# Substitutions in a nanobody against a GCN5-related N-acetyltransferase

The target was a GCN5-related N-acetyltransferase from Thermoproteaceae: MRSGIEVRQCGLNIIDLVEDLERRIFRPSEVYTRGFLEWLCENCSNSSYVAVKDGVYVGYIITCIDRPGQGHVVSLGVLAEYRRMGVGRLLMCSSICRLRGIVDSIVLEVRVSNDAAINLYRSLGFRIHHTIPGYYSDGESAYFMVLDNEYLNQAYLKCQCGSEQG

The starting nanobody, numbered sequentially along the chain: EVQLVESGGRLVRTGGSLRLSCAASGDTDSILVMGWFRQAPGKEREVVAEITVARGRIWHADFVKGRFTISRDNAKNTVYLQMNSLKPEDTAVYYCAAYVQLYRGGFLLHWGQGTQVTVSS

In silico complex, binder last:
Amino acid sequence: MRSGIEVRQCGLNIIDLVEDLERRIFRPSEVYTRGFLEWLCENCSNSSYVAVKDGVYVGYIITCIDRPGQGHVVSLGVLAEYRRMGVGRLLMCSSICRLRGIVDSIVLEVRVSNDAAINLYRSLGFRIHHTIPGYYSDGESAYFMVLDNEYLNQAYLKCQCGSEQG
Amino acid sequence: EVQLVESGGRLVRTGGSLRLSCAASGDTDSILVMGWFRQAPGKEREVVAEITVARGRIWHADFVKGRFTISRDNAKNTVYLQMNSLKPEDTAVYYCAAYVQLYRGGFLLHWGQGTQVTVSS
Repeated sequence: MRSGIEVRQCGLNIIDLVEDLERRIFRPSEVYTRGFLEWLCENCSNSSYVAVKDGVYVGYIITCIDRPGQGHVVSLGVLAEYRRMGVGRLLMCSSICRLRGIVDSIVLEVRVSNDAAINLYRSLGFRIHHTIPGYYSDGESAYFMVLDNEYLNQAYLKCQCGSEQG
Repeated sequence: EVQLVESGGRLVRTGGSLRLSCAASGDTDSILVMGWFRQAPGKEREVVAEITVARGRIWHADFVKGRFTISRDNAKNTVYLQMNSLKPEDTAVYYCAAYVQLYRGGFLLHWGQGTQVTVSS
């Protein structure tokens, strides 16, 4: 039996699974409501993905274009039992590659305590731009991280984005 | 900045009806989703119902089972919660909330101050 991680587009047709993943992965203070997840999956589906391993949904990424030239990783989550298997990187790279030629930067917020996520983002060329005090409802601050235009080409190479004509 | 102001909470009898209102003001063009939450004494805050602003997609929690209906005013910026067949267990502070798109990107769940609903037996 061959197993692998498959990436599929995130949309309203799987919203129940996305909501379940959200609640299993994030703290109550981080969990988006059903209505907001529906809005995200409807309006950001073109750059958003779910990861499937052996028929099981194991993670997802929601990435939006929230203004011209800027991608925004709104949510990225992987079930604990599937972490450190490259799922988070695969999901990030799926969004990054999809946005090639569309955006000049990609941004995100991350808890200052979330070292694993911060290390993943740094490995893709994201850099901490500043701290947003008290960003999360429990009072924890966020780092605002940016994959700036000068680092995007390296990110495309690191993600092995598809070839182009020429 | 967005401001949310709830109104309409009061004491009502079991089986009665009540309509809550939430008026949004300020940078209302940034509002993507509006909804109602409630928090009963000693319980965690829980979502009751939500509506998307642009398309009007509605969701209601199972525990209100068609007794509560969220709606949005055609004039915009105001959402309502029609509560019918009220039970003592519906007693709670009801909060209006909105997901707001921030200027530089990202989203924030913004809260009103709450309105008390008390259902007497």

Every structure and effect described here came from a computer model of the complex, and none was measured.

## CDR3 and the target's aromatic patch

The first step, F107M in CDR3, was predicted to be harmful. The binder's F107 had rested against a hydrophobic patch formed by target F36, W39, L40 and V74, and with methionine the nanobody could not be placed reliably. Methionine is also nonpolar, but a flexible chain probably covered this patch less well than a flat, rigid ring. The starting nanobody remained the parent sequence.

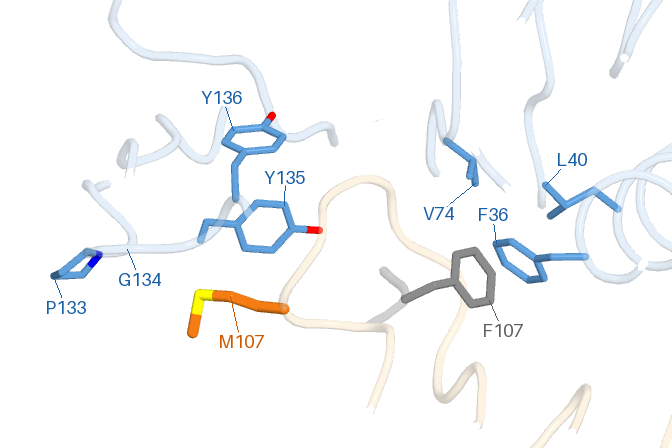
F107M laid onto the earlier pose, with the old side chain in gray, the new one in orange, and target residues including F36, L40 and V74 in blue. Here and below, any dashes link polar atoms that lie close in one sampled model; the text counts only contacts that most of the models share.

R104Y, also in CDR3, was predicted to be helpful and entered the parent sequence. The arginine had made a backbone hydrogen bond to target Q70, which the tyrosine kept while adding a backbone bond to target R67. Removing a positive charge near R67 may have let the loop settle closer.

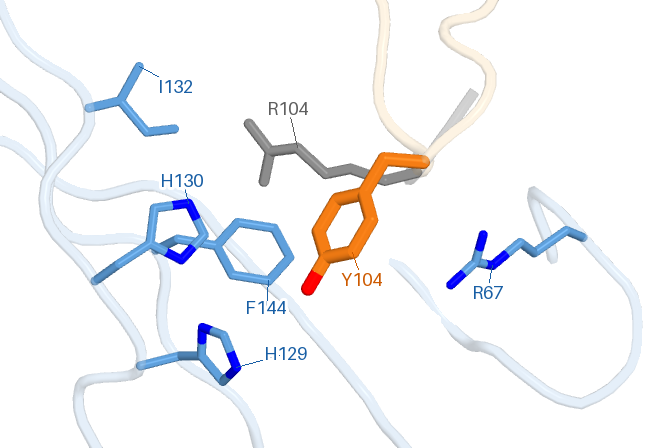
R104Y with target R67, H129, H130, I132 and F144.

The next step paired Y99L with Y104E, and was predicted to be very harmful. Binder Y99 had lain against target T33 and F36 and hydrogen-bonded to the T33 backbone, while Y104 had made backbone bonds to target R67 and Q70. The variant gave no dependable pose, and this step could not separate the effects of its substitutions. The parent sequence stayed as it was.

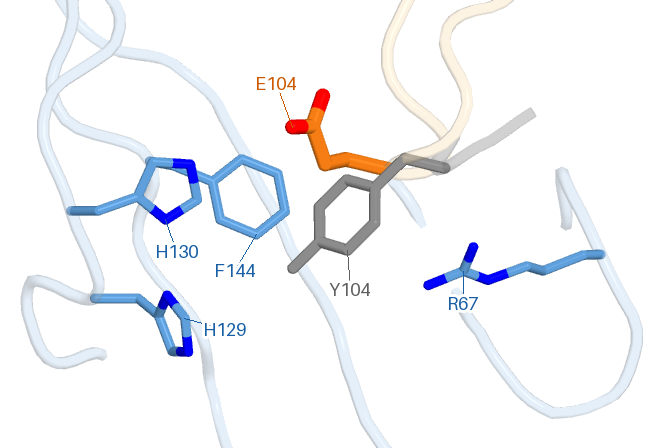
Y104E with target R67, H129, H130 and F144.

F107Y was predicted to be harmless, with no real gain. The new ring still met target F36, W39 and V74, and the tyrosine added a hydrogen bond to target D66. Such a bond can bring little net benefit, because both partners give up water to form it. The parent sequence kept phenylalanine.

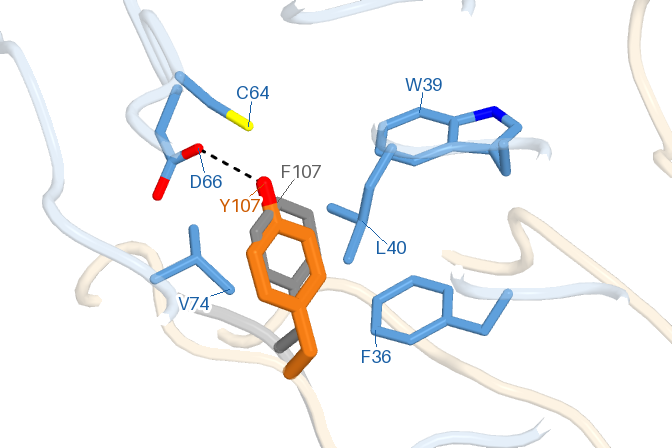
F107Y among target F36, W39, L40, C64, D66 and V74.

## The CDRs around target T33 and the adjoining helix

Together, T52E in CDR2 and Y99P and Y103H in CDR3 were predicted to be very harmful, and they were dropped. Binder T52 had leaned on target W39, Y99 had engaged target T33 and F36, and Y103 had only grazed target R67. No trustworthy pose emerged. Proline removes the ring and hydroxyl at 99 and restricts the backbone, while glutamate brings a charge near W39, so more than one cause was plausible.

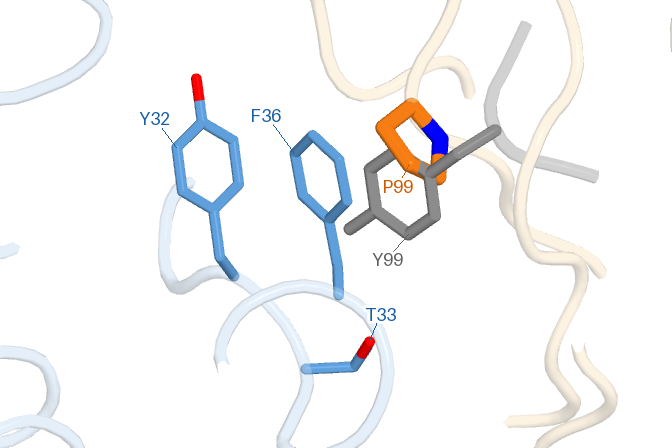
Y99P with target Y32, T33 and F36.

A step combining L32M, R57N and G105V, one in each CDR, was predicted to be strongly harmful. In the parent sequence, L32 touched target W39, R57 lay against target E38 and formed a salt bridge with E42, and G105 skimmed target D66, Q70 and H72. The variant's placement was uncertain. Losing the charge pair or crowding the loop with valine could have mattered, as could the change beside W39. None was carried forward.

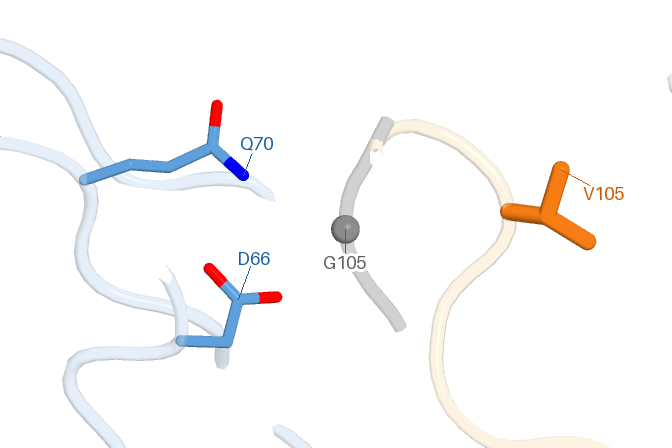
G105V laid onto the earlier pose, beside target D66 and Q70.

On its own, Y99N was predicted to be harmful, so tyrosine stayed. Asparagine still reached target F36 but lost both the packing against T33 and the hydrogen bond to its backbone. An amide can donate hydrogen bonds, but this one was probably too short to stand in for the tyrosine.

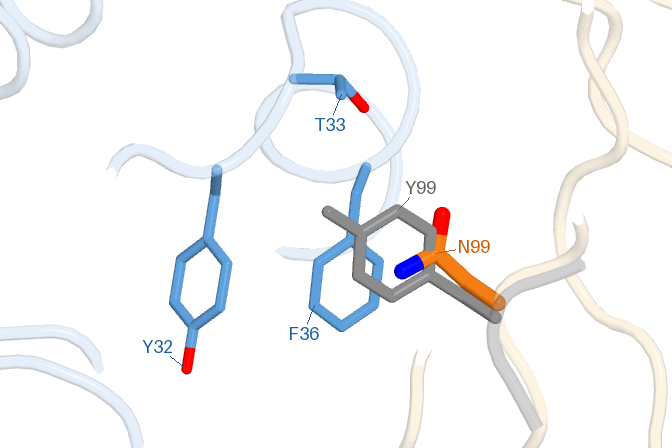
Y99N with target Y32, T33 and F36.

For Y99K, the predicted effect was very harmful, and the parent sequence was unchanged. Where tyrosine had held target T33 and F36, lysine left the complex without a convincing arrangement. It has more reach than asparagine, but it offers no flat surface, and its charge would likely be costly to bury beside F36.

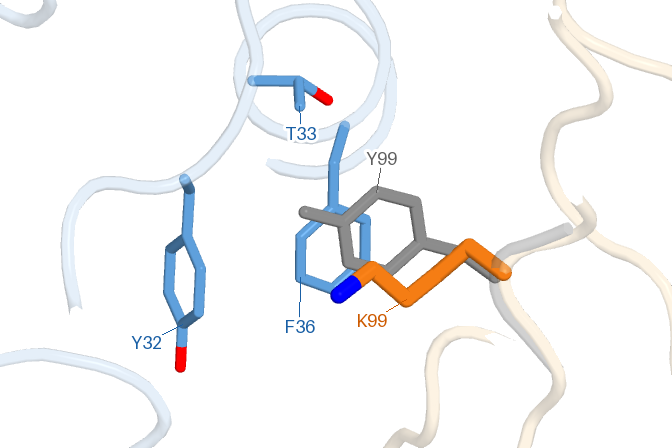
Y99K with target Y32, T33 and F36.

## CDR2 and CDR3 at the charged edges

T52N with Y104E was predicted to be very helpful, and both joined the parent sequence. Binder T52 had packed against target W39, whereas N52 only brushed W39 and E42. E104 gave up the backbone bonds to target R67 and Q70 for a light touch. Elsewhere, binder F107 gained contact with target C64, while V33 lost its packing against target F36, R57 its packing against target E38, and G106 its backbone bond to target H72.

These mostly lighter contacts did not explain the gain. Glutamate might have complemented the positive charge of R67, but neither substitution was tested alone. The result did suggest that Y99L had been the liability in the earlier pairing with Y104E.

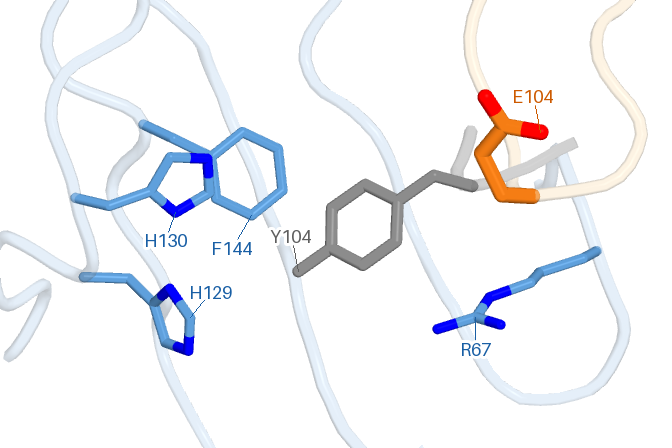
Y104E beside target R67, H129, H130 and F144.

The step that made R55K, V100I and Y103P was predicted to be helpful, and all three were carried forward. Binder R55 had formed a salt bridge with target E42, which K55 hardly reached. Position 100 had no consistent target contact before or after, and position 103 went from none to a glancing contact with target R67. Proline may have steadied CDR3 in a suitable shape, but the contacts gave no clear explanation, and the credit belonged to the set.

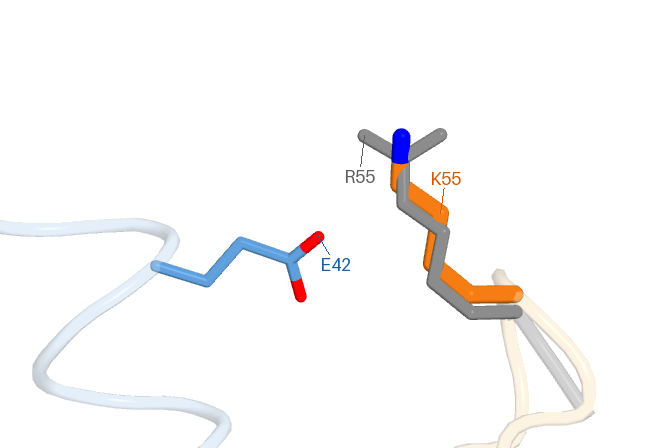
R55K beside target E42.

W59Y combined with G106E was predicted to be harmful and was not kept. Y59 lay against target R34 much as the tryptophan had. E106 lost the glycine's backbone bond to target D66, met target Y135 and came close to target E109, where like charges may have repelled.

The changes spread further. Binder V47 lost contact with target T33, and R57 lost its salt bridge to target E38. Binder Q101 traded its bond to the D66 backbone for one to that side chain, and G105 gained a backbone bond to target H72. G106E looked the likelier cause, though it was not isolated.

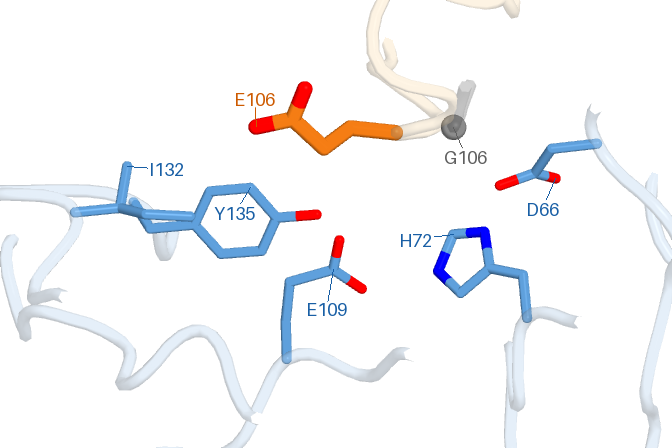
G106E with target D66, H72, E109, I132 and Y135.

## Around target W39 and F36

The pairing of N52Y and F107M was predicted to be very harmful, leaving the parent sequence in place. N52 had sat lightly beside target W39 and E42, and F107 had covered target F36, W39, L40 and V74. The variant had no reliable binding mode. F107M had already been unfavorable alone in the starting nanobody, and a bulky ring at 52 may have added to the trouble.

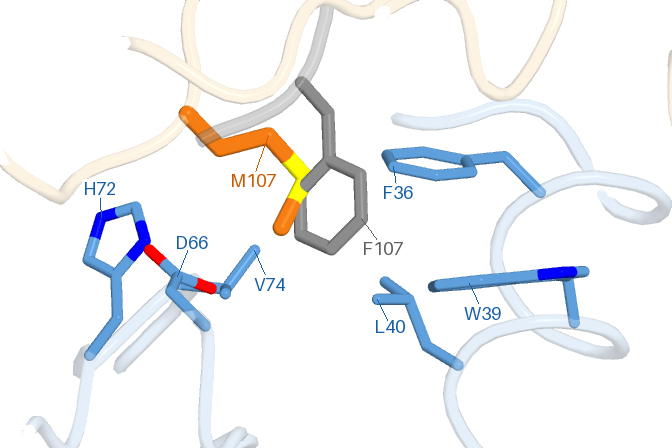
F107M with target F36, W39, L40, D66, H72 and V74.

In CDR1, L32Y was predicted to be strongly harmful, and leucine was retained. Both side chains rested on target W39, so the contacts alone did not account for the drop. The larger, more polar tyrosine may simply have fitted that spot less well.

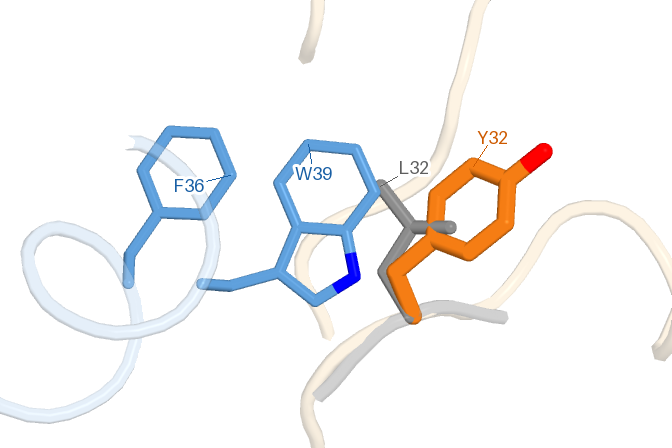
The binder's L32Y with target F36 and W39.

Q101M was predicted to be harmless but offered no advantage, so the parent sequence kept glutamine. Q101 had hydrogen-bonded to the backbone of target D66, whereas methionine lay against target W39. The new nonpolar contact seemed to make up for the lost polar one.

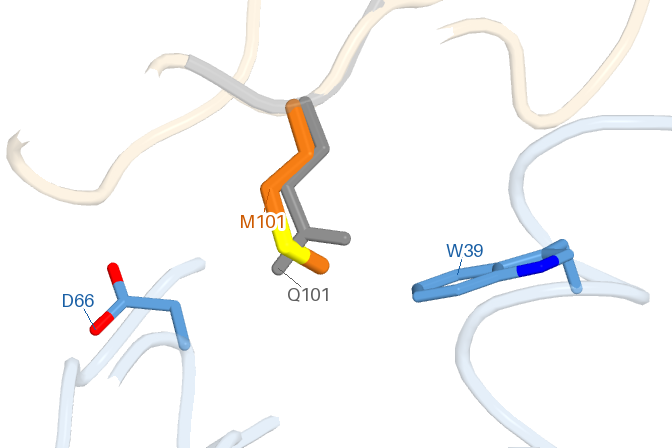
Q101M with target W39 and D66.

With Y99I, the predicted effect was very harmful, and the substitution was dropped. Isoleucine kept contact with target F36 but neither packed against T33 nor bonded to its backbone. The salt bridge from binder R57 to target E38 also disappeared, as did the bond from binder Q101 to the D66 backbone. Hydrophobicity alone apparently could not replace the tyrosine's shape and hydroxyl.

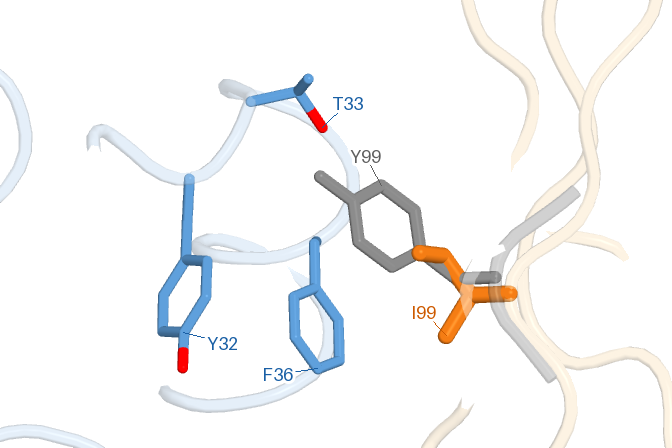
Y99I with target Y32, T33 and F36.

## The interface as a whole

The best design carried T52N, R55K, V100I, Y103P and R104E. It was predicted to be far better than the start, and its interface was modelled with confidence.

Its sequence was: EVQLVESGGRLVRTGGSLRLSCAASGDTDSILVMGWFRQAPGKEREVVAEINVAKGRIWHADFVKGRFTISRDNAKNTVYLQMNSLKPEDTAVYYCAAYIQLPEGGFLLHWGQGTQVTVSS

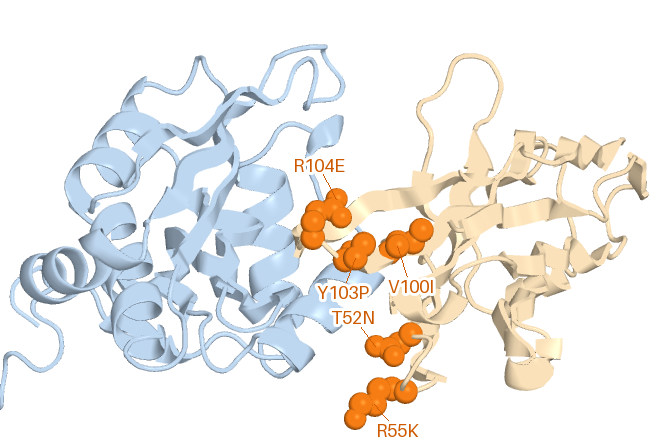
The whole final complex, with the target in pale blue, the binder in pale orange and the side chains that differ from the start as orange spheres.

The predictions favored aromatic anchors in CDR3. Position 107 was best served by a ring against target F36, W39 and V74, with phenylalanine and tyrosine about equal and methionine worse. Position 99 favored tyrosine, which covered target T33 and F36 and bonded to the T33 backbone. Asparagine, lysine and isoleucine each did worse there, as did combinations containing leucine or proline.

Around these anchors, the best design kept aliphatic L32 and V33 on target W39, framework F37 and V47 on target T33, and W59 on target R34. Binder E50 hydrogen-bonded to target T33 and the G35 backbone, R57 paired with target E38 and E42, and Q101 and G106 bonded to target D66. Most of these were never varied alone, although position 101 tolerated methionine.

The predicted gains came from steps that changed the edges of the site, ending with light contacts near target E42 and a glutamate near target R67. For this target, the predictions favored varying those edges while preserving the anchors, and avoiding tyrosine at binder position 32 and, less certainly, an acidic side chain at 106 beside target E109.